User: What surface does this nanobody cover on its target, a WYL domain-containing protein from Clostridia?

Target: MKRFLRYALEHDRRIRAVFMRDGKMVQKTVHVLAFDGETVTLRAGAKGAPFTLPVGDLLSCDYARGDHGED

Starting nanobody: EVQLVESGGGLVQPGGSLRLSCAASGYPFIDAIMGWYRQAPGKGREFVAAITGDGITNYADSVKGRFTISRDNSKNTVYLQMNSLRAEDTAVYYCAAIYLYLPGRQYWGQGTQVTVSS

Modelled complex:
Amino acid sequence: MKRFLRYALEHDRRIRAVFMRDGKMVQKTVHVLAFDGETVTLRAGAKGAPFTLPVGDLLSCDYARGDHGED
Amino acid sequence: EVQLVESGGGLVQPGGSLRLSCAASGYPFIDAIMGWYRQAPGKGREFVAAITGDGITNYADSVKGRFTISRDNSKNTVYLQMNSLRAEDTAVYYCAAIYLYLPGRQYWGQGTQVTVSS
């Protein structure tokens, strides 16, 4: 997880993720804006507000498939 | 199409225990993040618990220490062991599935009723 997030951040790779937000599971394609080893800052889409979550709330992730921002 | 079927609901006394099951089909189970939600009369659905394909769990604070989510990948089934049940746990319990690469969808079962009453 940590190496994957650092690589995605460094190479500006979008990821497909399932994460906990507001007490529920959320699935989205997101940009990784920052990663400090314990928390990750994400943004959904070009105009979404950034949000930060502990890495433990990131349940699953891999590289996004396609360049079109699929939900 | 992903299909989820819950079972194991029923009437139970306060302090009692119940185990829910949810059988999944239609997409590889190992790729699913499985969860349980519940809905009490007149309320919205609320998150109860989730488990990843590799067994990482998350729980709502209201059920921590009383409920245990588990999965058996060989049977395509997720379970919710509910202990120390209280009247406030009365709800329809829904199995949920999310797949990383099936965009825009969280899949739901039909629900199973759990009633905690003296």

Expert: It covers mostly strands: a greasy patch of target V18, M20, M25 and L59, flanked by Q27 and the charged R16, D62 and R65. Nanobody numbering is sequential along the chain. All structures and binding effects here are computed, not measured.

User: Binder L100 lies against target R16, A17 and S60 to D62, while the L102 and G104 backbones hydrogen-bond to target Q27. Does L100I with L102F and G104N raise predicted binding?

Expert: It doesn't; predicted binding falls. No reliable pose emerges, so the cause is unclear.

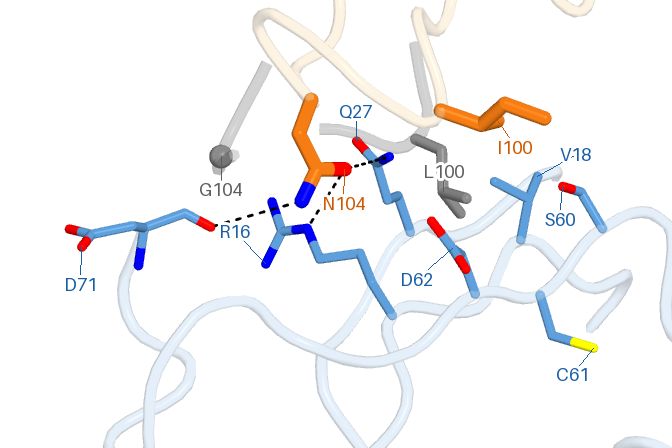
L100I and G104N near target R16, Q27 and D62, with old side chains gray, new ones orange and target residues blue. Dashes in these pictures mark polar contacts in a single prediction; some don't hold up in repeat predictions, and the text doesn't count them.

User: Take Y101R, L102D and G104D. Binder Y101 rests on target R16, D62 and R65 and hydrogen-bonds to the Y63 backbone; the other two bond to Q27. Gain, loss, or no real change?

Expert: A large predicted loss, with no dependable pose. Arginine might be repelled by target R16 and R65, but the aspartates could also be responsible.

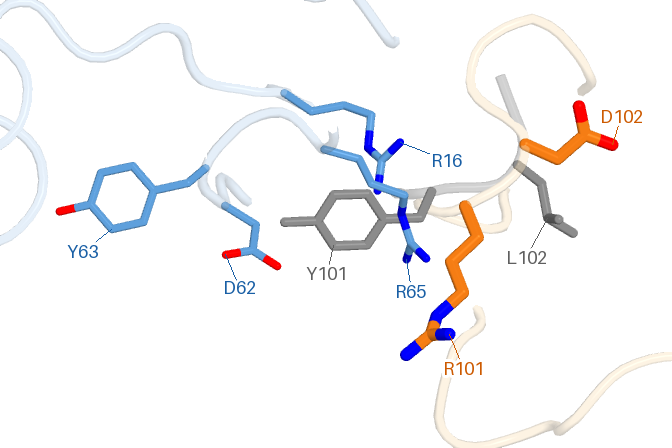
Y101R and L102D with target R16, D62, Y63 and R65.

User: I33, in the binder's CDR1, touches target V18. Is I33L predicted to bind weaker or stronger than the current lead?

Expert: Weaker, the prediction says. Its pose is uncertain, but leucine only moves a branch outward, which suggests shape matters here.

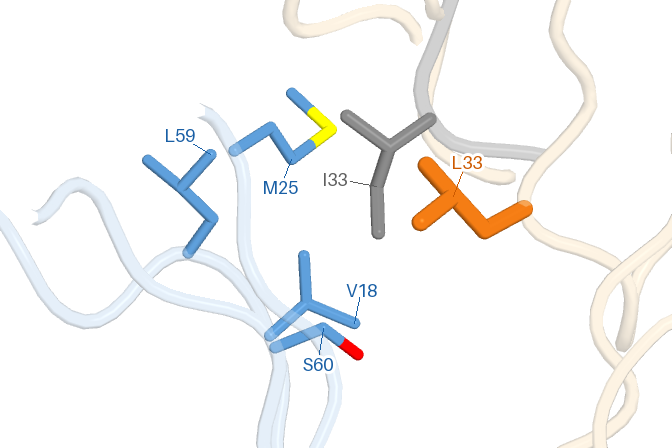
I33L beside target V18, M25 and L59.

User: Binder N58 grazes target M20, G56, D57 and L59, and G104 bonds to Q27. Does N58D with G104S leave modelled binding better or worse?

Expert: Far worse, by prediction, and the pose is unresolved. An acid near target D57 may be repelled, though losing the flexible glycine could also matter.

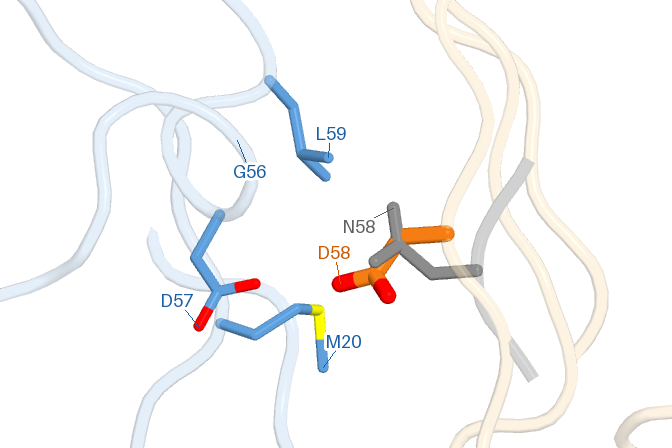
N58D near target M20, G56, D57 and L59.

User: Claim: Y101H, replacing the tyrosine against target R16, D62, Y63 and R65, makes a better predicted binder. Agree or disagree?

Expert: Disagree; predicted binding is about equal. Histidine keeps the packing and hydrogen-bonds to target D62 and R65 instead of Y63, while binder L102 loses its bond to Q27. These changes may cancel, and the starting design remains the lead.

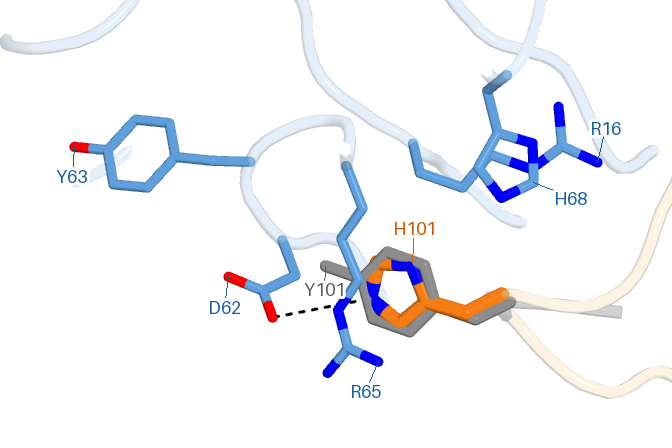
Y101H among target R16, D62, Y63 and R65.

User: Binder L100 sits between target R16 and D62, and G104 bonds to Q27. With L100Q and G104S, would the modelled complex be more or less stable?

Expert: Less stable, as modelled, with no trustworthy pose. Polar glutamine may suit the leucine's niche poorly, but its effect is mixed with the serine's.

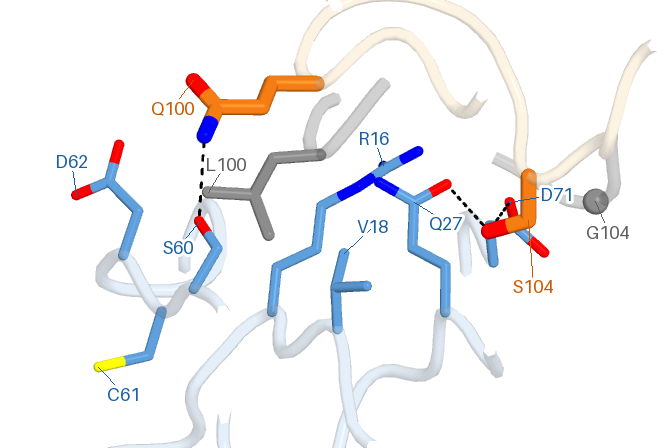
L100Q and G104S near target R16, V18, Q27 and D62.

User: Does Y101A with G104D and Q106M raise computed binding? The old residues respectively meet the target's charged patch, bond to Q27 and brush M25.

Expert: No, it is predicted to lower it. The mutant can't be placed reliably. Alanine removes the ring that covers the charged patch, one plausible cost among several.

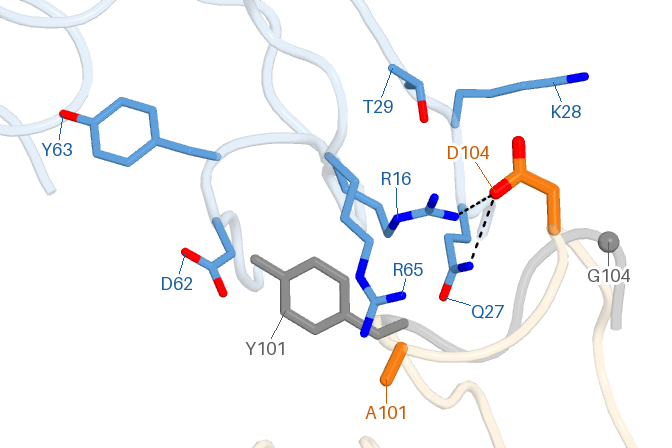
Y101A and G104D with target R16, Q27, D62 and R65.

User: Consider A50T, T52R and I98A. Binder A50 skims target M25, T52 contacts L59, and I98 nestles against V18, M25 and Q27. Gain, loss, or no real change?

Expert: A predicted loss, without a firm pose. Shrinking I98 could leave a hydrophobic gap, or the larger CDR2 residues could crowd the target.

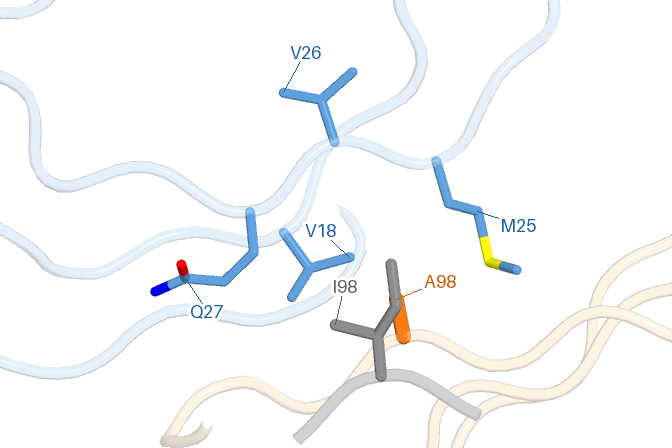
I98A facing target V18, M25 and Q27.

User: Would I98D with L102I be expected to bind weaker or stronger? Binder I98 covers target V18 and M25, and the L102 backbone bonds to Q27.

Expert: Weaker, as computed. The pose is undetermined. Burying a charge on a greasy surface is usually costly, though this pair doesn't isolate that effect.

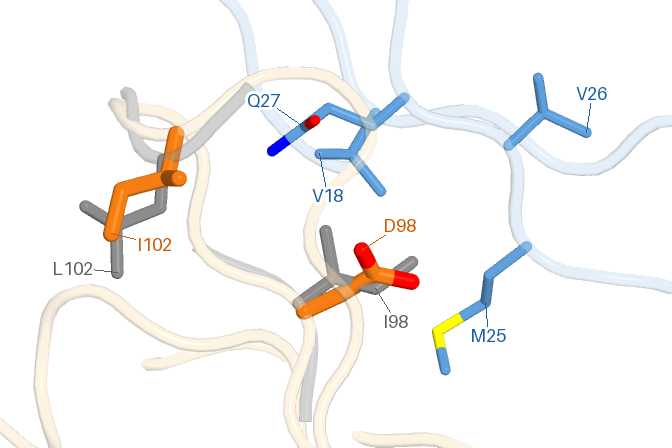
I98D and L102I laid onto the earlier design's pose, with target V18, M25 and Q27.

User: And L102I alone, where the leucine's only contact is that backbone bond to target Q27: better or worse?

Expert: Worse, in the prediction, with no settled pose. The contacts don't explain it; perhaps this side chain helps shape CDR3. It also means the previous loss can't be pinned on I98D.

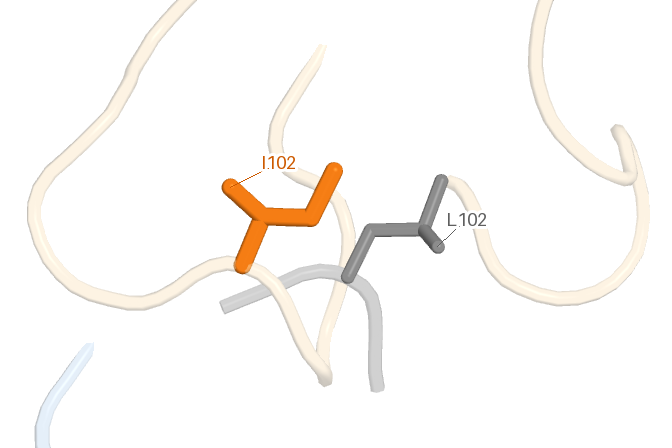
L102I, with no target residue close enough to be drawn.

User: Binder T52 touches target L59, L100 lies between R16 and D62, and P103 touches D71. Claim: T52N with L100F and P103D is predicted to bind better. Agree?

Expert: Disagree; it is computed to be about equal. N52 adds a hydrogen bond to the target's L59 backbone, F100 extends to V18 and shifts its backbone bond from R16 to Q27, and D103 has no lasting contact. Binder N58 and Y101 gain bonds to target D57 and D62, but Y99 lets go of Q27, and Y101 of Y63 and R65. The trades seem to balance, so the lead stays.

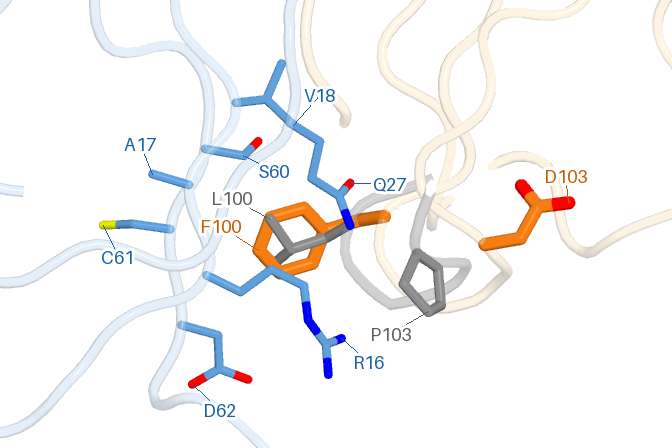
L100F and P103D with target R16, V18, Q27 and D62.

User: The binder's Y99 backbone bonds to target Q27, and L100 and Y101 both lie on R16 and D62. With Y99P, L100M and Y101D, is the modelled complex more or less stable?

Expert: Much less stable, by prediction, with no credible pose. Proline lacks a backbone NH and restricts the loop, and aspartate would face target D62; either could contribute.

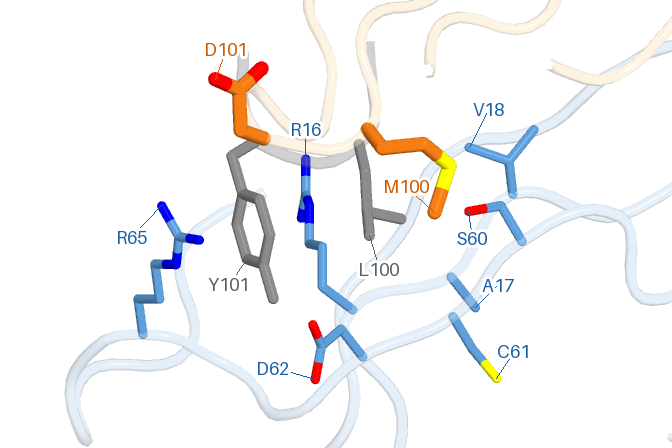
L100M and Y101D laid onto the earlier design's pose, near target R16, D62 and R65.

User: Does I33V with Y101H and R105G raise predicted binding? Binder I33 touches target V18, Y101 covers the charged patch, and R105 grazes Q27.

Expert: It does, in the model, and this mutant becomes the lead. V33 still touches target V18, H101 hydrogen-bonds to D62 and R65, and G105 only grazes Q27. Binder Y37, F47 and Q106 gain contacts with target M25, while P103 releases D71 and G104 releases Q27. Y101H alone was neutral, so the gain probably needs at least one of the others. Unlike leucine, valine keeps isoleucine's branch near the backbone, which may suit position 33.

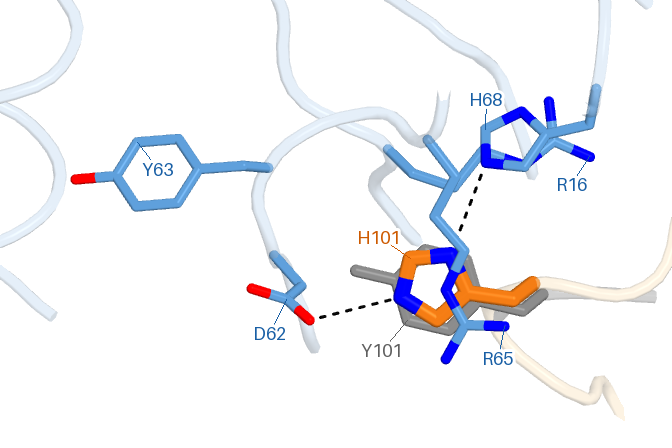
Y101H with target R16, D62, Y63 and R65.

User: Say we put N58K into that lead, where the asparagine only brushes target M20, G56, D57 and L59. Gain, loss, or no real change?

Expert: A predicted gain, and it is carried forward. Lysine forms a salt bridge with target D57, hydrogen-bonds to the G56 backbone and leans on L59. Binder G105 gains a backbone bond to target Q27, while Y37 and F47 stop packing on M25. Charge pairing is the likely reason, consistent with the earlier loss involving N58D.

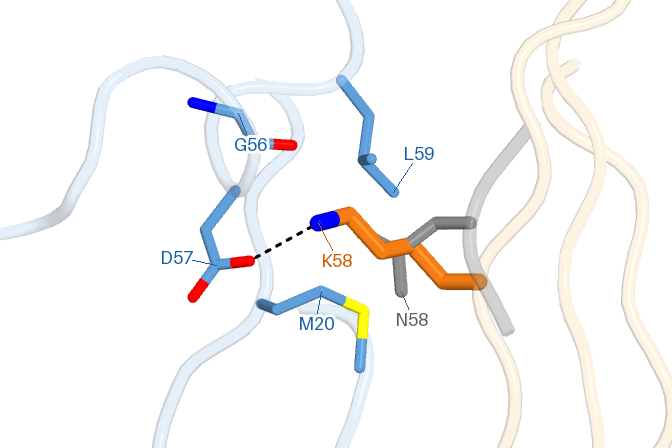
N58K beside target G56, D57 and L59.

User: Binder I56 has no lasting target contact, and the Y99 backbone bonds to target Q27. Is I56R with Y99W predicted to bind weaker or stronger than the current lead?

Expert: Stronger, by prediction, so both mutations stay. R56 hydrogen-bonds to the target's L58 and L59 backbone, and W99 keeps the Q27 bond. Binder Y37 packs on target M25 again, K58 shifts its packing from L59 to D57, and G105 loses its Q27 bond. Arginine's reach to the backbone is a plausible reason, but neither mutation appears alone.

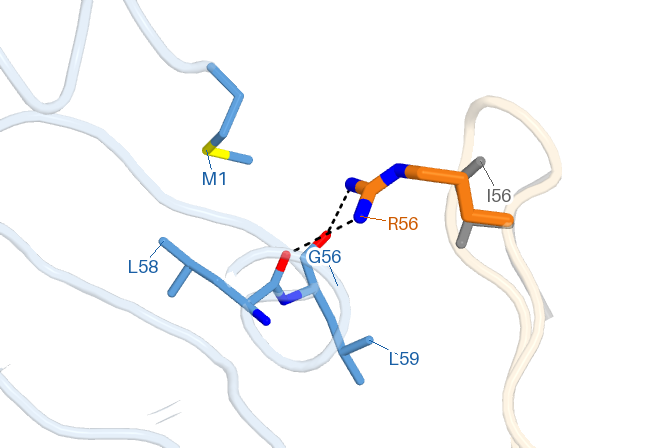
I56R near target G56, L58 and L59.

User: Binder G35 skims target M25, and H101 bonds to D62 and R65. Does G35K with H101D leave computed binding better or worse?

Expert: It is predicted to be far worse, and no convincing pose results. Lysine may not fit where glycine sat, and aspartate may repel target D62.

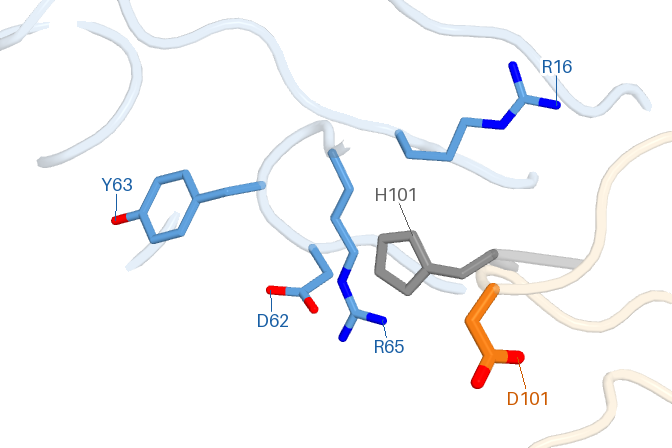
H101D laid onto the earlier design's pose, with target R16, D62, Y63 and R65.

User: Which design is best overall, and what does this target want?

Expert: The one carrying I33V, I56R, N58K, Y99W, Y101H and R105G. It is predicted to bind far better than the start, with moderate confidence in its interface.

Final nanobody: EVQLVESGGGLVQPGGSLRLSCAASGYPFIDAVMGWYRQAPGKGREFVAAITGDGRTKYADSVKGRFTISRDNSKNTVYLQMNSLRAEDTAVYYCAAIWLHLPGGQYWGQGTQVTVSS

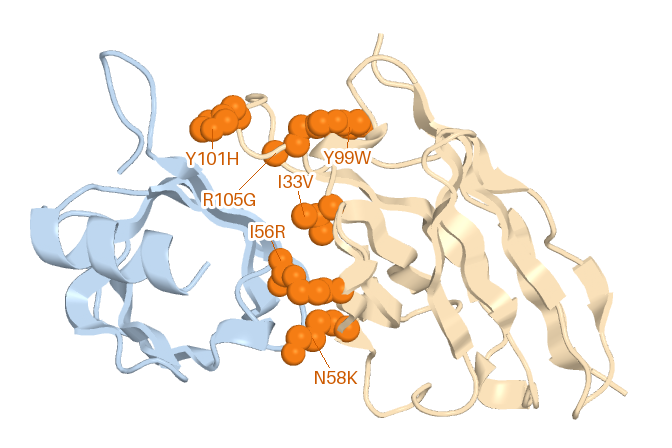
The whole final complex, target pale blue and binder pale orange, with side chains that differ from the start as orange spheres.

The predictions favor hydrophobic cover for target V18, M20, M25 and L59, supplied by binder V33, Y37, F47 and I98. Position 100 suits a large hydrophobic side chain between target R16 and D62, and 101 a hydrogen-bonding ring, histidine or tyrosine, beside D62 and R65. In CDR2, they favor long basic residues: lysine at 58 for target D57 and, less certainly, arginine at 56 for the backbone nearby. The CDR3 backbone should stay able to bond to target R16 and Q27.

They disfavor leucine at binder position 33 and isoleucine at 102. Aspartate at 58, 98 or 101, proline at 99, lysine at 35 and replacements of G104 also look risky, though those appear only alongside other mutations.